Nanobody variants against a Geminicoccus metallopeptidase family protein

The starting design was a nanobody that lay against its target, a metallopeptidase family protein from Geminicoccus, using both its binding loops (CDRs) and one face of its framework.

Starting design: QVQLVESGGGMVQPGGSLRLSCAASGFTFGDRELSWVRRAPGKGPEWVSDISSSGDTTYYADSVKGRFTISRDNAKNTLYLQMNSLKPEDTALYYCVKLYSLLGEAFASWGQGTQVTVSS

Target: MDERGWFPPSADDIVRIGQEVLADLPEPFRSPLRDVPIIVQELAGDDLVREMQLENPYDLTGLYAGTPVGLQESREIGSQPDMIFLFRQAILAEWCETDVDFENLVRNVLIHEIAHHFGWSDEDIERVEFG

The predicted pose of the binder on its target:
């Protein structure tokens, strides 16, 4: 008996998976991320895509948004936390194209964005991805 | 300097409605996509809705589709969230958020938030 349908991962599913990924990170990688929220948007906006010099919004699956310093715009967020953005439609599109496990895809998007922000070495990434 | 000020929160009963506003200043409002994000007590932040710079394209989290409507008035530099059919699980601190890139790095601006409480 076939299932009557399938349910694509929701934004809530992506947040839950992302939070589990952060909670399972080994030290010293976990503690700096303890208070960093994960935000899911459906798709990156046109202005952001242009600022990131991308060809289309589906090229952006995730983004680590840091706290700016030394600029006039940084005053508004000088005391605000870093945030991680995940873009649901871009992630779903990659999932459909590559046939990878969805939870592993979300994990890989997260780890790559965090690693880029913190400047993790290849050794650091291996420790995070493979224990 | 960039400022985002949320307002319009309050206490309502289940099934009620509220309209949130986000007054923006210090940037070219019409050039930016904007988001509503909420944080319920004891939970992580949850994306609610997103709107393109023109207002022509809108997106919603599954949990709020059909009940919430995001809009913007670029002449007034104001973002809105019309919330109908409110449920207790909508109780949260609501923020408007601007994501941007500067000098090759990504940043977020958000305000202090406005509290929405849905209880009988």
């Amino acid at each position: 008996m076939d299932e009557r349908g399938w349910f694509p991962p929701s934004a809530d599913d992506i947040v839950r998976i992302g939070q589990e990924v952060l909670a399972d990170l080994p030290e010293p990688f976990r503690s700096p991320l303890r208070d960093v929220p994960i935000i899911v948007q459906e798709l990156a906006g046109d202005d952001l895509v242009r600022e990131m010099q991308l060809e289309n919004p589906y090229d952006l699956t995730g983004l680590y948004a840091g706290t700016p310093v030394g600029l006039q715009e940084s005053r508004e967020i000088g005391s605000q936390p870093d945030m991680i953005f995940l873009f649901r439609q871009a992630i779903l599109a990659e999932w459909c194209e590559t046939d990878v496990d969805f939870e592993n895809l979300v994990r890989n998007v997260l780890i790559h964005e965090i690693a880029h922000h913190f400047g993790w070495s290849d050794e650091d990434i291996e420790r995070v991805e493979f224990g | 300097q960039v400022q985002l000020v949320e307002s319009g929160g309050g206490m309502v009963q289940p099934g009620g409605s509220l309209r949130l506003s986000c007054a923006a200043s210090g940037f070219t409002f019409g050039d930016r996509e904007l988001s509503w994000v909420r944080r319920a007590p004891g939970k992580g932040p949850e994306w609610v809705s997103d709107i393109s710079s023109s207002g022509d394209t809108t997106y919603y989290a599954d949990s709020v589709k059909g009940r919430f409507t995001i809009s913007r008035d670029n002449a007034k530099n104001t973002l809105y969230l019309q919330m109908n059919s409110l449920k207790p699980e909508d109780t949260a601190l609501y923020y408007c958020v601007k994501l941007y890139s500067l000098l090759g790095e990504a940043f977020a601006s958000w305000g202090q938030g406005t509290q929405v409480t849905v209880s009988s």

Every structure and binding outcome described here was computed, and none was measured. Residues are numbered sequentially along each chain, not by an antibody scheme.

The binder's framework residues V37, P45 and W47 covered the target from P37 to E42, while its W110 rested on target Q80, P81 and M83. CDR1 faced an acidic target helix carrying D47 and E51. In CDR3, L99 met target L48, L63 and F85, and A106 paired its backbone with target G66. Each step changed the best binder so far, called the parent.

Step 1, S101→L in CDR3, gave a predicted binder comparable to the parent. Serine had touched target E51 and M52, with a backbone hydrogen bond to E51. Leucine lost that bond but reached target L48, and binder R32 gained a salt bridge to target D47. These effects may have cancelled, and the change was not kept.

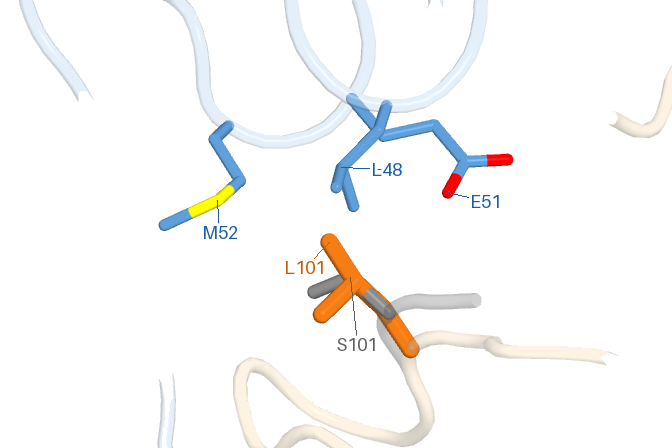
S101→L beside target L48, E51 and M52, with the old side chain in gray, the new one in orange and target residues in blue. Throughout, dashed lines are the polar contacts of just the one model drawn; some don't hold up in repeat predictions, and the text doesn't count them.

In step 2, S53→T in CDR2 made neither a better nor a poorer predicted binder. Serine had only grazed target D47, and threonine found no lasting contact, so its extra methyl group apparently had nothing to offer. The parent stayed.

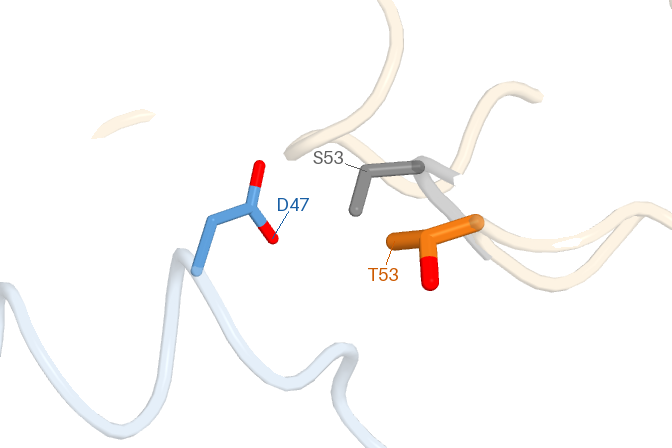
S53→T with target D47.

Step 3 introduced Y100→T in CDR3 and produced a better predicted binder. Tyrosine had only brushed target L48, E51 and P68, and threonine made no consistent contact, but the pose shifted. Binder R32 moved its salt bridge from target E51 to D47, while binder E33 gained contact with target Q41 and a hydrogen bond to the E42 backbone. Binder S101 lost its bond to target E51, and binder F107 left target G66. Removing a bulky ring may have let the neighbors settle more favorably. This variant became the parent.

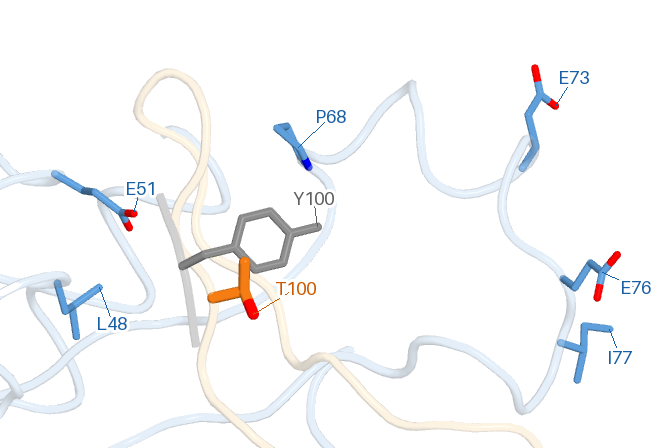
Y100→T among target L48, E51, P68, E73, E76 and I77.

A poorer predicted binder came from step 4, D50→L in CDR2. Aspartate had scarcely touched V40 and Q41 on a target strand, whereas leucine packed against both. The added contact does not by itself explain the decline, and aspartate was retained.

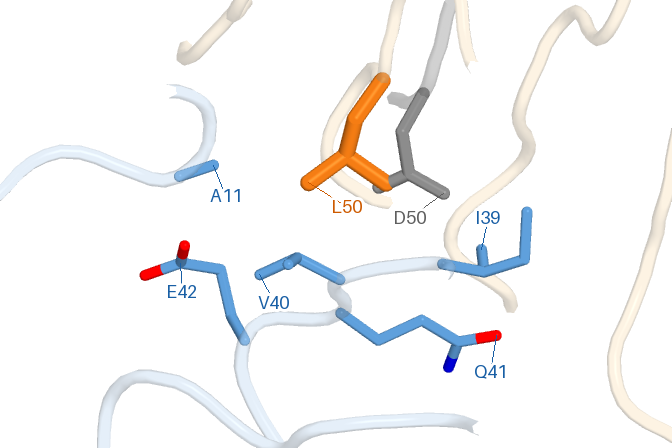
D50→L near target I39, V40, Q41 and E42.

With E33→S in CDR1, step 5 yielded a better predicted binder. Glutamate had lain against target Q41 and E42, hydrogen bonding to the backbone of E42 and L43. In a shifted pose, serine bonded to target D47 through both backbone and side chain. Binder R32 regained its salt bridge to target E51, although binder Y59 lost a hydrogen bond to target E42. A small, neutral hydrogen bond donor plausibly suited this acidic surface better than another carboxylate. The change was carried forward.

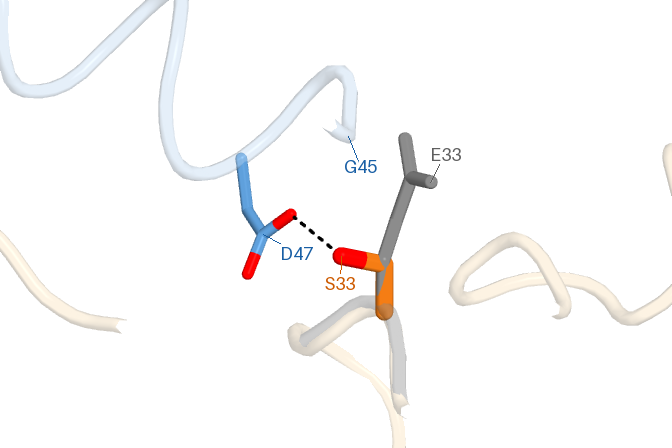
E33→S with target G45 and D47, the old binder laid onto the new pose.

Step 6 combined D50→A and Y59→I in CDR2 with L99→N in CDR3, and the result was a far poorer predicted binder. In the parent, Y59 had covered target E42 and L43, L99 had contacted target L48 and F85, and D50 had hardly touched the target. The variant could not be placed reliably and was dropped. A polar amide on a hydrophobic patch is a plausible cause, but the three changes were not separated.

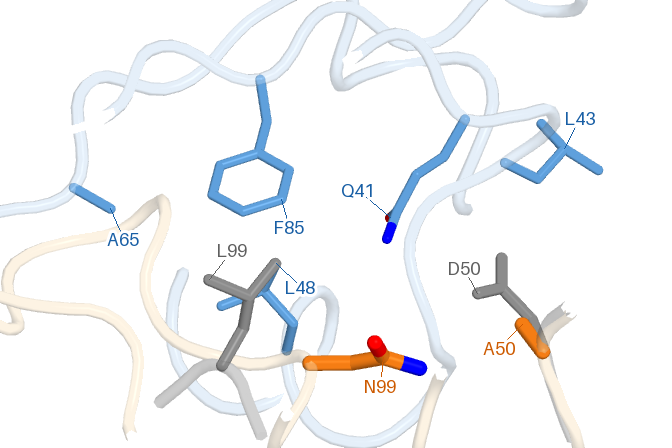
L99→N and D50→A laid onto the parent's pose, with target Q41, L43, L48, A65 and F85.

Step 7 applied D50→L to the current parent, giving a far poorer predicted binder. Leucine pressed on target Q41, where aspartate had lightly touched Q41 and L43. Binder W47 exchanged target E42 for I39, and binder V97 and A108 reached target M83. More hydrophobic contact again brought no predicted benefit, for reasons the contacts leave unclear, and the parent stood.

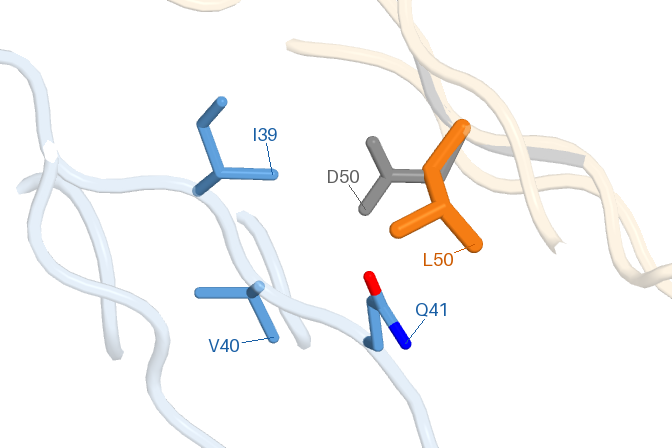
D50→L with target I39, V40 and Q41, the old binder laid onto the new pose.

After F107→S in CDR3, the step 8 variant was about as good a predicted binder as the parent. Serine contacted target P68 as phenylalanine had, suggesting that the aromatic ring was dispensable. The parent was unchanged.

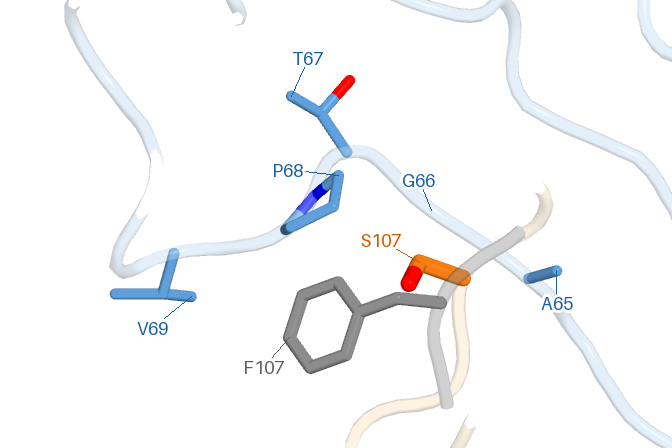
F107→S beside the target stretch from A65 to V69.

Step 9 brought together D50→N, Y59→H and L99→W, making a much poorer predicted binder. No dependable pose emerged to compare with the parent's, in which Y59 lay on target E42 and L43, and L99 on target L48 and F85. Tryptophan may have been too large for leucine's site, though either CDR2 change could have contributed. None was kept.

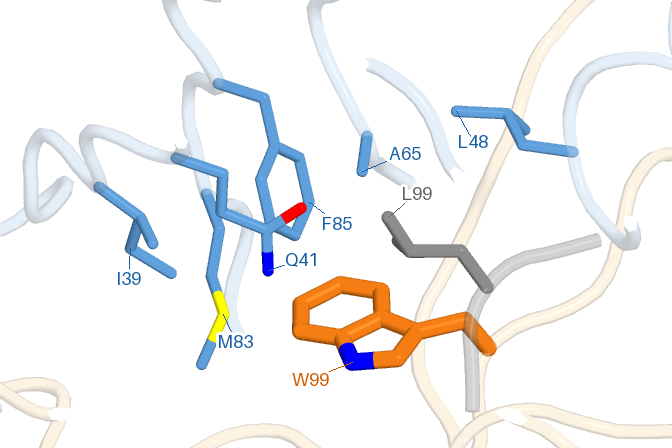
L99→W among target I39, Q41, L48, A65, M83 and F85.

In step 10, S33→D, Y59→F and the CDR3 change S109→R gave a far poorer predicted binder. The pose shifted, and aspartate only skimmed target G45 and D47, without serine's hydrogen bonds. Phenylalanine held target E42 but lost L43, while position 109 traded faint contact with target P68 and L71 for faint contact with Q80. Repulsion between the new aspartate and target D47 would agree with step 5, but it was not tested alone. The set was discarded.

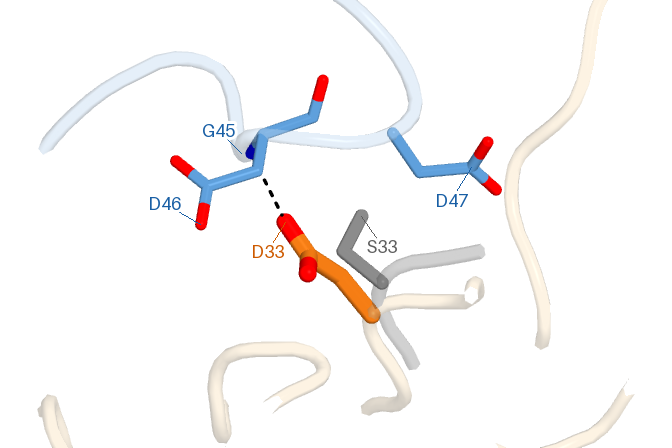
S33→D next to target G45, D46 and D47.

Step 11 joined D50→L, S101→L and F107→S, and this variant was a better predicted binder. Binder L50 now rested on target G45 instead of Q41. Binder L101 packed against target E51 in place of serine's backbone bond, and binder S107 lay loosely by target A65 and G66, without the contact on P68. Elsewhere, the backbones of binder D31 and S53 gained hydrogen bonds to target R50 and D46, respectively, while binder S35 lost its bond to target Q41.

Singly, D50→L had been harmful and the other two roughly neutral, although S101→L was tried on an earlier parent. The gain therefore belonged to the combination, which may have seated the binder more snugly at the start of the acidic helix. All three changes passed into the parent.

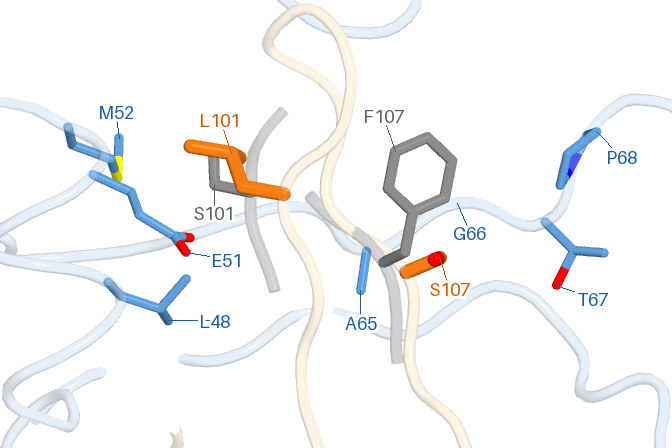
S101→L and F107→S with target L48, E51, M52 and A65 to P68.

Step 12, S52→N in CDR2, left the design an equivalent predicted binder. Serine had barely reached target D46, whereas asparagine packed against it and hydrogen bonded to its backbone. The new bond may only have repaid the cost of displacing water, and serine was retained.

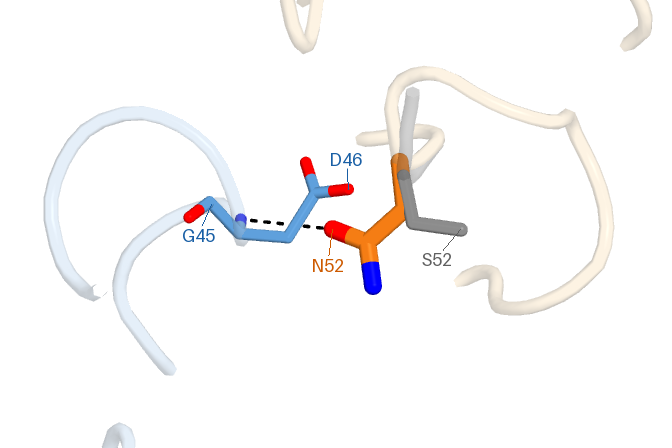
S52→N beside target G45 and D46.

A much poorer predicted binder resulted from step 13, which made R32→Q and S33→T in CDR1 along with Y59→F. The parent's R32 had formed salt bridges to target D47 and E51, and its S33 had hydrogen bonded to D47. The variant had no reliable pose and was set aside. Branching at position 33, or loss of the charge or the tyrosine hydroxyl, could each have played a part.

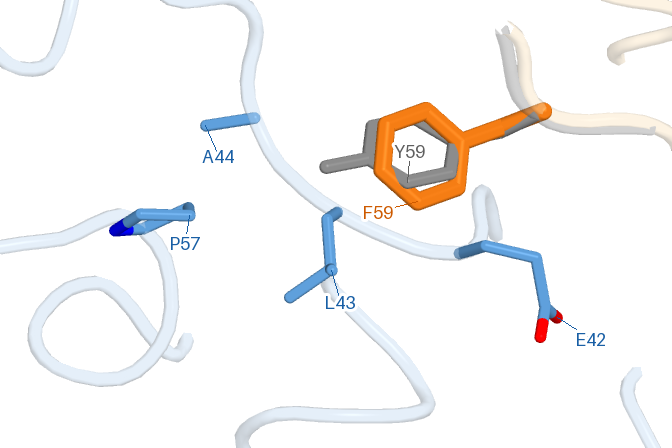
Y59→F laid onto the parent's pose, with target E42, L43, A44 and P57.

Step 14 comprised S52→R, Y59→W and L99→W and produced a far poorer predicted binder. Larger side chains replaced those facing target D46, the E42 and L43 pair, and the L48 and F85 patch, respectively. Crowding is a reasonable inference, but without a credible pose it could not be traced to any one site. The parent remained.

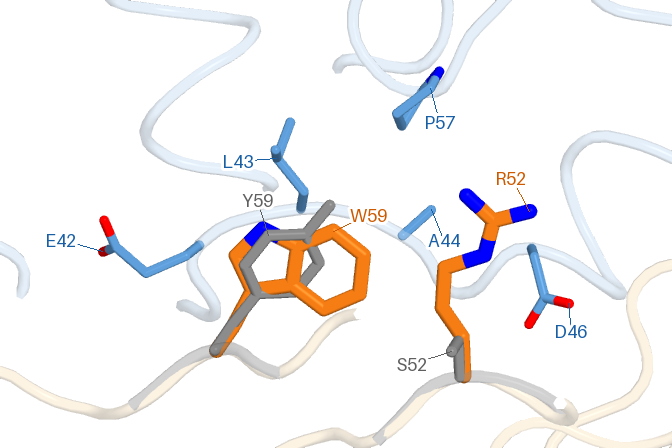
Y59→W and S52→R laid onto the parent's pose, with target E42, L43, A44, D46 and P57.

With R32→S alone, step 15 gave a predicted binder on a par with the parent. The salt bridges to target D47 and E51 disappeared, leaving a slight touch on D47, and binder W110 gained a backbone hydrogen bond to target Q80. Arginine had also been close to the like-charged target R50, which may have offset its attractions. The change was not adopted.

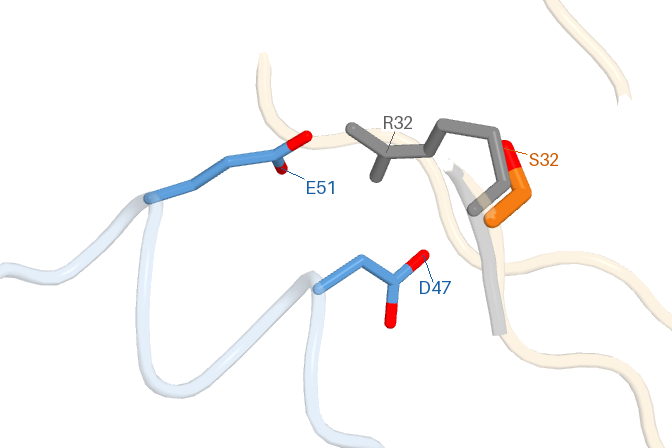
R32→S with target D47 and E51.

In step 16, S52→K made the design a far poorer predicted binder. Serine had sat at the edge of target D46, and although lysine might seem a natural partner for that aspartate, the variant could not be placed with confidence. Since asparagine was tolerated, lysine's length or charge probably did not fit the site. Serine stayed.

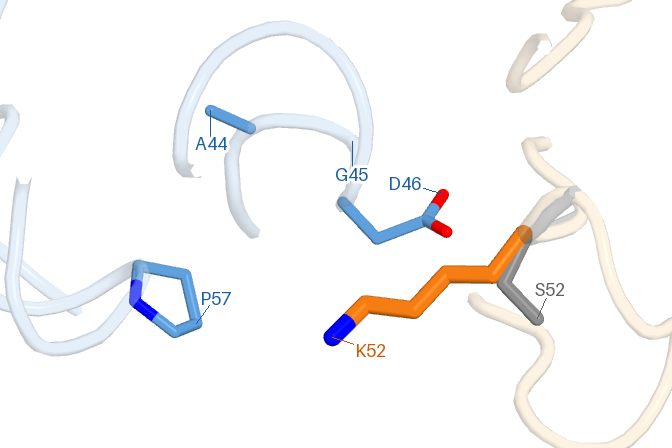
S52→K laid onto the parent's pose, with target A44, G45, D46 and P57.

Step 17, A106→S in CDR3, yielded a much poorer predicted binder. Alanine had nestled against L63 and A65 on a target strand, with a backbone-to-backbone hydrogen bond to target G66. Serine gave no trustworthy pose and was rejected. Its hydroxyl may have been costly to bury against this close, nonpolar surface.

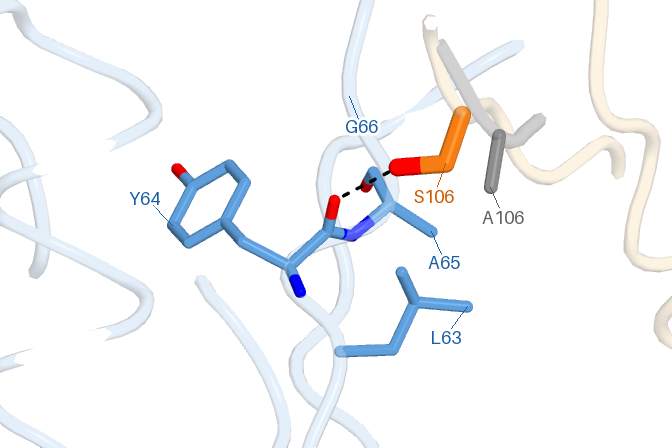
A106→S beside target L63, Y64, A65 and G66.

The step 18 variant, E105→Q in CDR3, was much the same as the parent as a predicted binder. Glutamine preserved the hydrogen bond to target H117 and added contact with target P68, so the negative charge appeared unnecessary. The parent was kept.

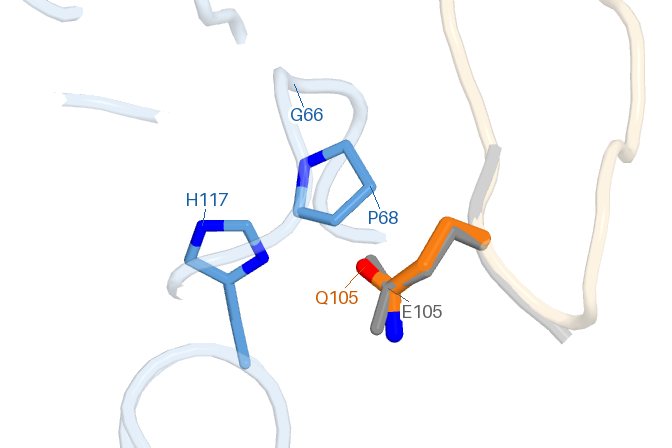
E105→Q with target G66, P68 and H117.

The best design overall was that of step 11, carrying E33→S, D50→L, Y100→T, S101→L and F107→S. It was a far better predicted binder than the starting design, and its interface was modelled with confidence.

Final design: QVQLVESGGGMVQPGGSLRLSCAASGFTFGDRSLSWVRRAPGKGPEWVSLISSSGDTTYYADSVKGRFTISRDNAKNTLYLQMNSLKPEDTALYYCVKLTLLLGEASASWGQGTQVTVSS

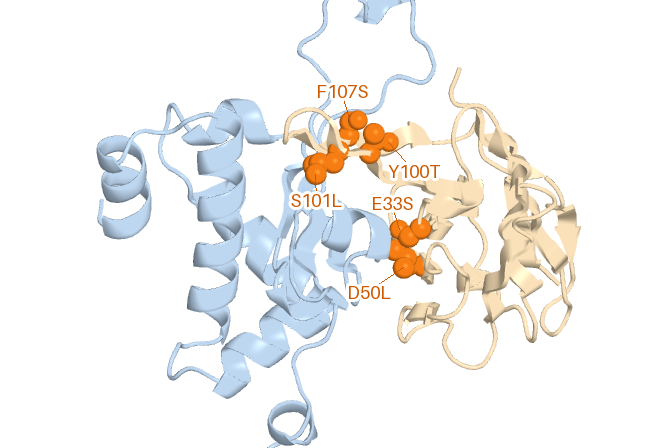
The final complex, with the target in pale blue, the binder in pale orange and side chains that differ from the start as orange spheres.

Against this target, the predictions favor a small, neutral hydrogen bond donor at binder position 33, facing target D47, and alanine at 106, against target L63 and A65. They prefer threonine to tyrosine at 100, and favored leucine at 50 only alongside binder L101 and S107. Binder L99 on target L48 and F85, and binder Y59 on target E42 and L43, appear worth preserving, although they were only changed in combinations. The framework's P45, W47 and W110 supply further packing and were never varied. Charge at binder positions 32 and 105 seems optional. The predictions argue against lysine at 52, a hydroxyl at 106 and an acidic residue at 33 and, less certainly, against a polar or oversized replacement at 99.